# Binding a carrier domain-containing protein from Verrucomicrobiales

The binder covers a mostly helical surface of its target, a carrier domain-containing protein from Verrucomicrobiales. Methionines and isoleucines form a hydrophobic patch there, with polar and charged residues alongside.

Target sequence: MNVTQTVLEFFDSRGGLPGSTEQEKLACAYLDAKVIDSMGIIDMISHFEDTFGIRFEADDMQSEEFQTVGGLVQVIEKLRAAA

Starting minibinder, 94 residues: SEEEIEEEFEEVVEEAFEILEELKEQGPFASIASALQEKLSKRDITEEDLDWQIDMVKAIKKKAEEKGNKEAAERAERLLKYVEQLAELKKKMQ

The two are predicted to dock like this:
């Protein structure tokens, strides 16, 4: 399953990301851009943990990578590789 | 005094830690509870950090209520009171 496409589809289902290109969307600091609220973050974590068979750890969620869409993809890829 | 406020802050952090441990045992909130707990362990936690904690705990409560998980909702309600208290105590420390 393509991680990048799954992540982009999640955000599309919730109103989309700013930007007209994939690169612009991946660069989005989605926590700061009012794209997702606290309820959506809970849904996001649950969805990706179930979809990819991973568990986010506190260090992952507090990482600088976790703050952008592209960085989130990288965190998920890392966790999948370690699973 | 400032010493008394700091002591109260630490005592309330301990209470919040206990509830977060209980939430970590409940699968749907485990990852979030772990992140909240680690942030509370930081000595440099800010008012903005605590405002974020409040928002997340409110969301946990609402999600638990939507799913009919009364136990998690009650734990989130108790946790919310402590995190709000921490935010007020942090204001007094500045």
């Amino acid at each position: 399953m393509n991680v990048t496409q799954t992540v982009l589809e999640f955000f599309d289902s919730r109103g989309g990301l700013p930007g007209s290109t994939e690169q612009e969307k991946l660069a989005c600091a989605y926590l700061d851009a009012k794209v997702i609220d606290s309820m959506g973050i809970i849904d996001m974590i649950s969805h990706f943990e179930d979809t990819f068979g991973i568990r986010f750890e506190a260090d992952d969620m507090q990482s600088e990578e976790f703050q952008t869409v592209g960085g989130l993809v990288q965190v998920i890829e890392k966790l999948r590789a370690a699973a | 005094s400032e010493e008394e406020i700091e002591e109260e802050f630490e005592e309330v952090v301990e209470e919040a830690f206990e509830i977060l441990e209980e939430l970590k045992e409940q699968g749907p909130f485990a990852s979030i509870a772990s992140a909240l707990q680690e942030k509370l362990s930081k000595r440099d936690i800010t008012e903005e950090d605590l405002d974020w904690q409040i928002d997340m705990v409110k969301a946990i409560k609402k999600k638990a209520e939507e799913k009919g998980n009364k136990e998690a909702a009650e734990r989130a309600e108790r946790l919310l009171k402590y995190v709000e208290q921490l935010a007020e105590l942090k204001k007094k420390m500045q």

Initially, binder helix 2 meets target E49, R55, F56, A58, M61 and Q62, while helix 3 meets target S38, M39, I41, I42 and D43. All structures and outcomes here are computed predictions, plausible but untested by experiment. Each mutant is made from, and compared with, the incumbent, the best binder design so far.

## Mutant 1: E to G at position 11

Q: Does this substitution bring stronger binding than the incumbent's?

A: No; predicted binding is about the same, and the starting design stays. Position 11 lies in helix 1, where neither residue makes lasting contact with the target.

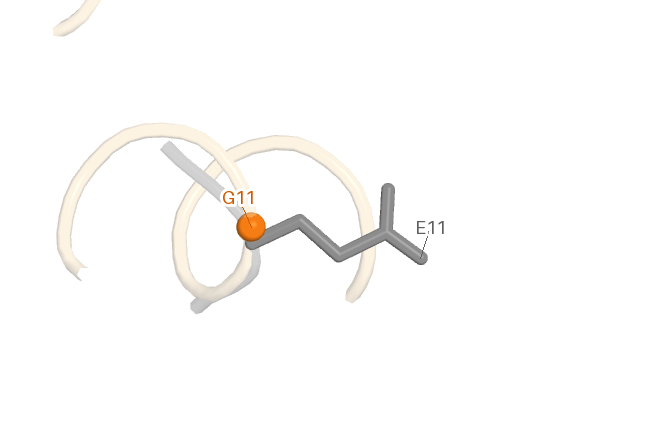
E to G at position 11, old side chain gray and new orange; target residues, blue in other close-ups, are too distant to appear. Each close-up shows one of several predicted models, with close polar atoms joined by dashes; only those that persist from model to model count as bonds in the text.

## Mutant 2: A to P at position 30, E to S at 38, K to M at 39, I to V at 60

Q: Do these substitutions impair binding?

A: No, predicted binding improves greatly, and this mutant becomes the incumbent. In helix 2, binder E38 rests against target A58, near the like charge of target D59; serine instead hydrogen-bonds to target Q62. The other substituted positions only graze the target, before and after. Trading repulsion for a hydrogen bond plausibly helps, but no substitution is isolated here.

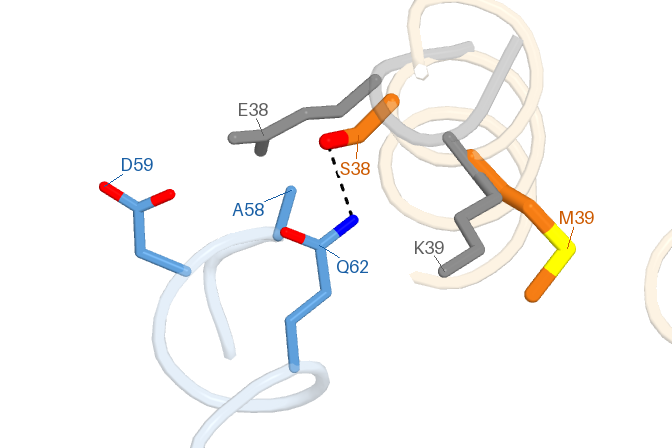
E to S at position 38 and K to M at 39, with target A58, D59 and Q62.

## Mutant 3: M to V at position 56

Q: Does valine here favor or disfavor binding?

A: It disfavors binding in the model, so methionine stays. Binder M56, in helix 3, lies against target S38 and I41, whereas valine only brushes target S38 and I42. It is probably too short to fill the space.

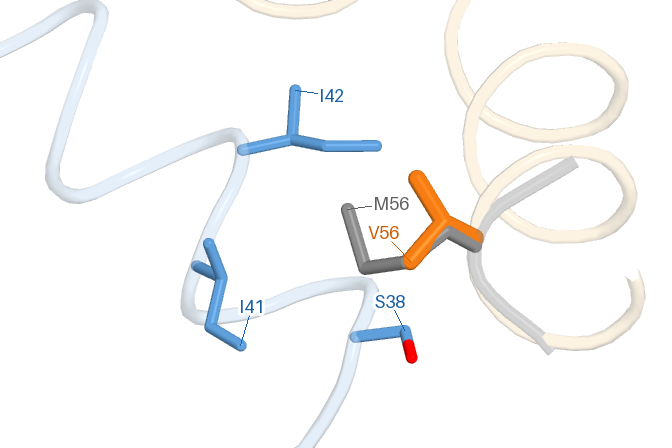
M to V at position 56, with target S38, I41 and I42.

## Mutant 4: P to A at position 30, S to Q at 38, M to K at 39, E to K at 84

Q: Does this combination strengthen binding?

A: No, predicted binding weakens greatly, and the incumbent stands. Binder Q38 touches target A58 and hydrogen-bonds to target D59, but serine's bond to target Q62 is gone. Positions 30 and 39 revert and remain marginal contacts; position 84, in helix 4, has no stable contact. The lost bond may matter, though the reversions could too.

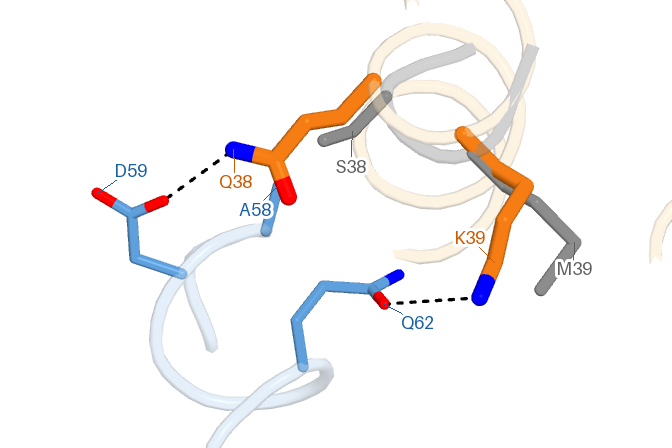
S to Q at position 38 and M to K at 39, with target A58, D59 and Q62.

## Mutant 5: E to K at position 48

Q: Does this charge reversal impair binding?

A: No; modelled binding is left intact, without a gain to carry forward. Neither side chain at this helix 3 position steadily engages the target.

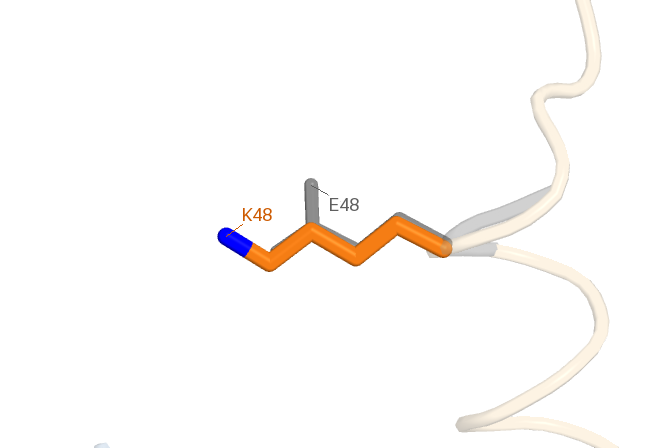
E to K at position 48, with no target residue near enough to draw.

## Mutant 6: P to W at position 30, S to N at 34, A to Y at 35, D to S at 55

Q: Do these substitutions favor or disfavor binding?

A: They strongly disfavor predicted binding and are dropped. Binder W30 now lies along target R55, F56 and E57, and binder N34 meets target M61. Binder Y35 extends alanine's contact with target M61 to I41, I45 and F66, while position 55 still skims target S38.

However, binder F29 loses target I42, binder S31 loses its packing against target F56, and binder S38 loses its bond to target Q62. The added bulk may displace more useful contacts.

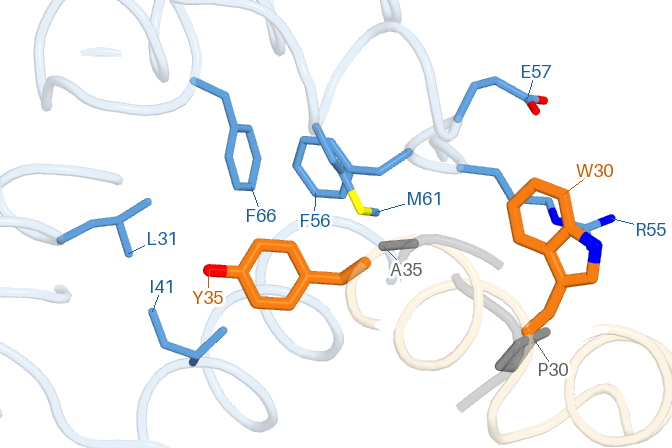
A to Y at position 35 and P to W at 30, with target residues including I41, R55, F56, E57, M61 and F66.

## Mutant 7: W to I at position 52

Q: Does isoleucine here bring stronger binding?

A: No; predicted binding roughly matches the incumbent's, and tryptophan stays. Binder W52, in helix 3, contacts target I41 in the starting design, but in this background neither residue holds a steady contact.

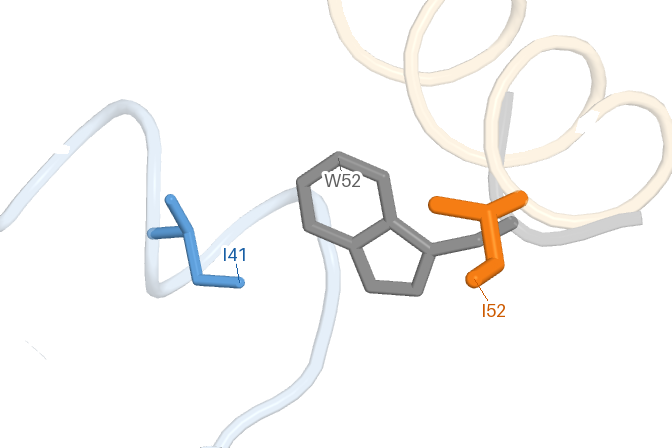
W to I at position 52, with target I41.

## Mutant 8: A to G at position 35

Q: Does removing this methyl group impair binding?

A: No; computed binding is about level, and the incumbent stays. Binder A35 sits against target M61, while glycine only grazes target A58, M61 and Q62. The methyl apparently contributes little.

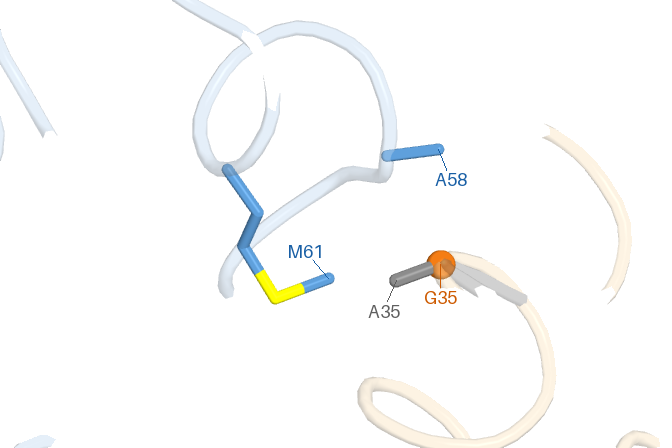
A to G at position 35, with target A58 and M61.

## Mutant 9: A to L at position 35

Q: Does leucine here favor or disfavor binding?

A: It favors predicted binding, and this mutant becomes the incumbent. Leucine packs against target Q62 as well as alanine's partner, target M61. The larger nonpolar surface probably outweighs the accompanying loss of packing between binder S31 and target F56.

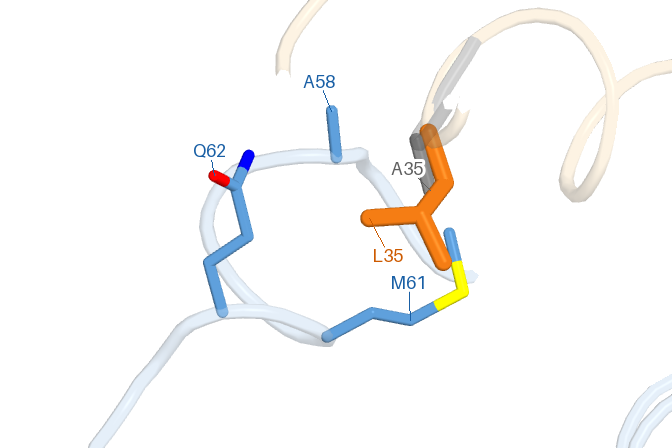
A to L at position 35, with target A58, M61 and Q62.

## Mutant 10: I to N at position 32, S to V at 34, W to I at 52, K to F at 62

Q: Does this set bring stronger binding?

A: No, modelled binding weakens sharply, and the set is discarded. Binder N32 keeps isoleucine's contacts with target I42 and I45 and hydrogen-bonds to the backbone of target I42, but a polar amide may suit this oily patch poorly. Binder V34 settles against target A58 and M61, position 52 remains marginal, and position 62 still meets target M39.

Elsewhere, binder M56 gains target I42 while binder F29 loses it. Target Q62 loses binder L35, and its hydrogen bond with binder S38 gives way to simple packing. No single cause is isolated.

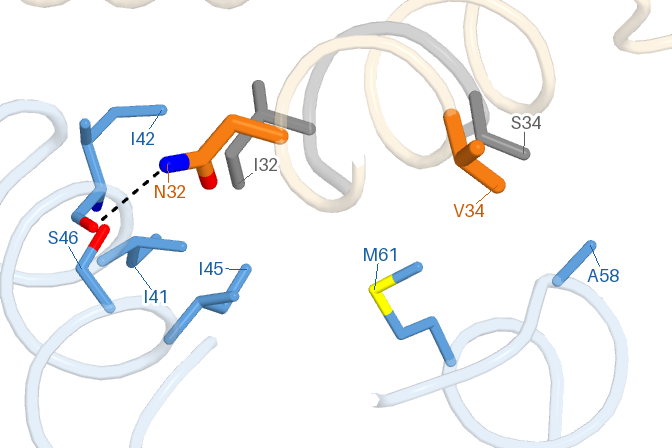
I to N at position 32 and S to V at 34, with target I41, I42, I45, S46, A58 and M61.

## Mutant 11: E to K at position 25, W to F at 52, E to M at 66, L to M at 89

Q: Do these substitutions impair binding?

A: No; predicted binding is essentially unchanged, and none is kept. Positions 25 and 89, in helices 1 and 4, lack lasting contacts. Positions 52 and 66 only brush target I41 and M39, respectively, before and after.

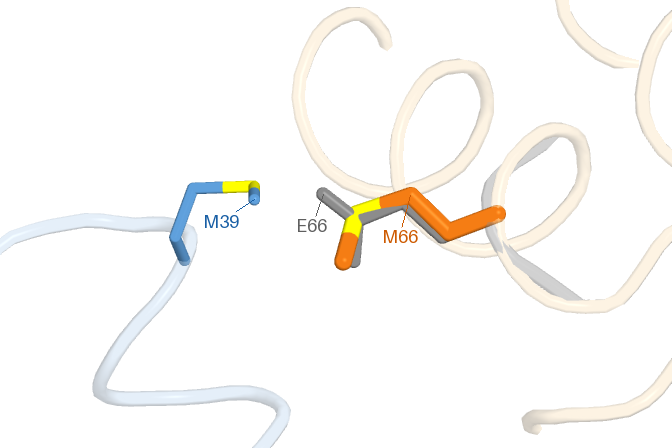
E to M at position 66, with target M39.

## Mutant 12: S to F at position 34, K to R at 42, V to R at 60, K to N at 63

Q: Does this combination favor or disfavor binding?

A: It heavily disfavors predicted binding and is dropped. The model cannot place the mutant reliably, so its contacts are unknown. In the incumbent, positions 34 and 42 are peripheral, binder V60 rests on target I42, and binder K63 lies across target M39 and I42, forming a salt bridge with target D43. Crowding that patch with arginine or losing the bridge could be responsible.

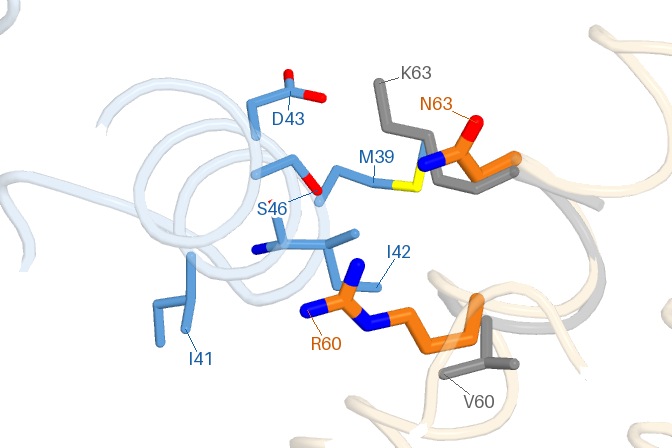
K to N at position 63 and V to R at 60, overlaid on the incumbent's pose, with target M39, I41, I42, D43 and S46.

## Mutant 13: M to R at position 56

Q: Does arginine here strengthen binding?

A: No, predicted binding is far weaker, and methionine stays. Arginine keeps contact with target S38 and adds a hydrogen bond to it, but loses target I41. As with valine, that lost hydrophobic contact may matter, and partly burying a charge could add to the cost.

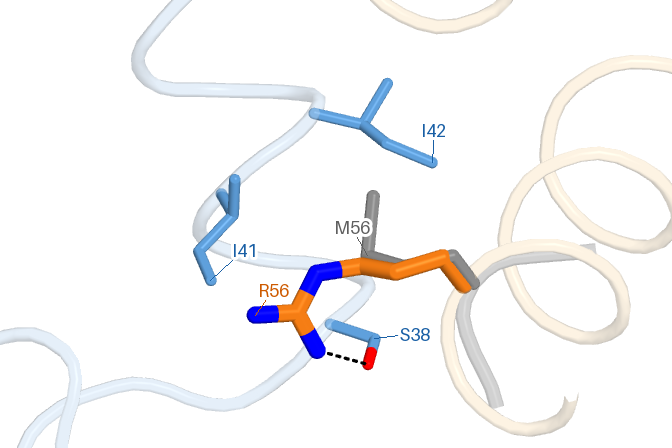
M to R at position 56, with target S38, I41 and I42.

## Mutant 14: K to R at position 63

Q: Does this substitution impair binding?

A: No; expected binding is left intact, and lysine stays. Both long, positive side chains lie against target M39 and I42 and form a salt bridge with target D43, which likely explains the tie.

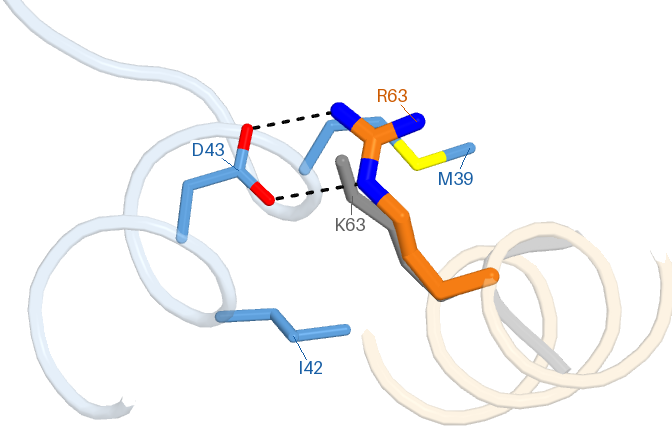
K to R at position 63, with target M39, I42 and D43.

## Mutant 15: F to I at position 29, L to I at 35, K to L at 42, M to F at 56

Q: Do these substitutions favor or disfavor binding?

A: They strongly disfavor modelled binding, and the incumbent stands. Loop position 29 still meets target I42, and position 35 still meets target M61 and Q62. Loop position 42 loses a faint contact with target Q62, while binder F56 keeps target S38 and I41 and adds I42. These contacts do not explain the decline.

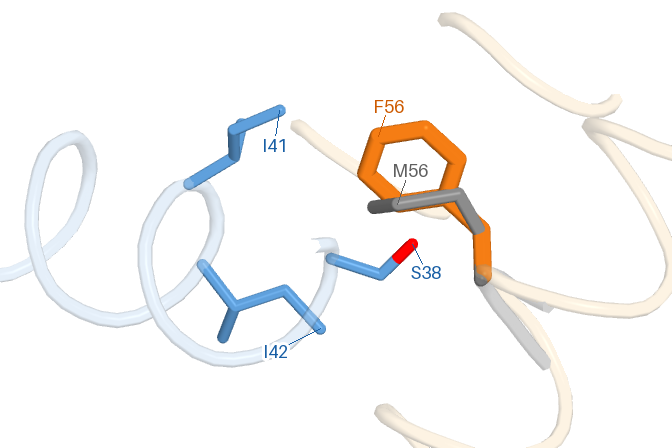
M to F at position 56, with target S38, I41 and I42.

## Mutant 16: S to F at position 31

Q: Does phenylalanine here bring stronger binding?

A: No, predicted binding weakens greatly, with no reliable bound arrangement, so serine stays. Binder S31, in helix 2, hydrogen-bonds to target E49 and the backbone of target F56. Phenylalanine lacks the hydroxyl and is probably too bulky for the site.

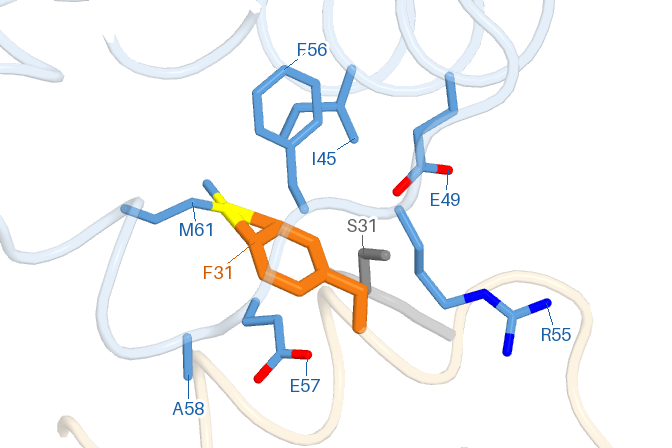
S to F at position 31, with target residues including E49, R55 and F56.

## What this target wants from a binder

The best design overall is mutant 9, predicted to bind far better than the start, with a confidently modelled interface. It carries A to P at position 30, A to L at 35, E to S at 38, K to M at 39 and I to V at 60.

Final sequence: SEEEIEEEFEEVVEEAFEILEELKEQGPFPSIASLLQSMLSKRDITEEDLDWQIDMVKAVKKKAEEKGNKEAAERAERLLKYVEQLAELKKKMQ

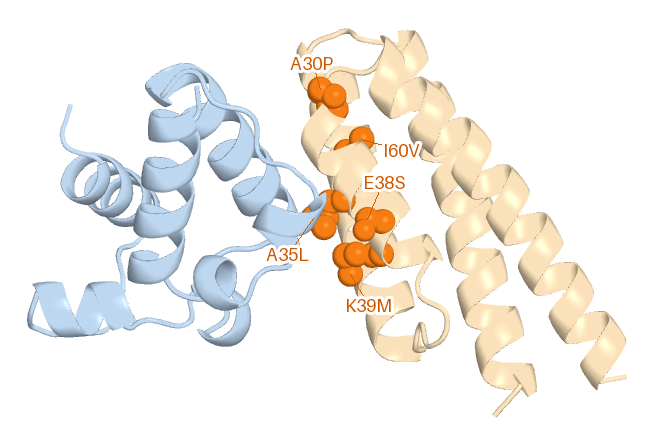
The final complex, target pale blue and binder pale orange, with side chains that differ from the start as orange spheres.

On binder helix 2, the predictions favor a small hydrogen-bonding serine at 31, facing target E49 and F56, and leucine at 35 against target M61 and Q62. Serine at 38, bonded to target Q62, also appears useful, though it is never tested alone.

Over the hydrophobic patch, they favor nonpolar side chains: binder F29, I32 and V60 around target I42, and a long, flexible methionine at 56 reaching target I41. Binder A59 and K62 cover target M39, and either lysine or arginine at 63 pairs with target D43.

The predictions argue against phenylalanine at binder position 31 and valine or arginine at 56. Less certainly, the combined mutants warn against polar residues at 32 or 60, large aromatics at 30 and 35, and losing the charge at 63. Extra contacts are no guarantee of better predicted binding, especially when they displace existing ones.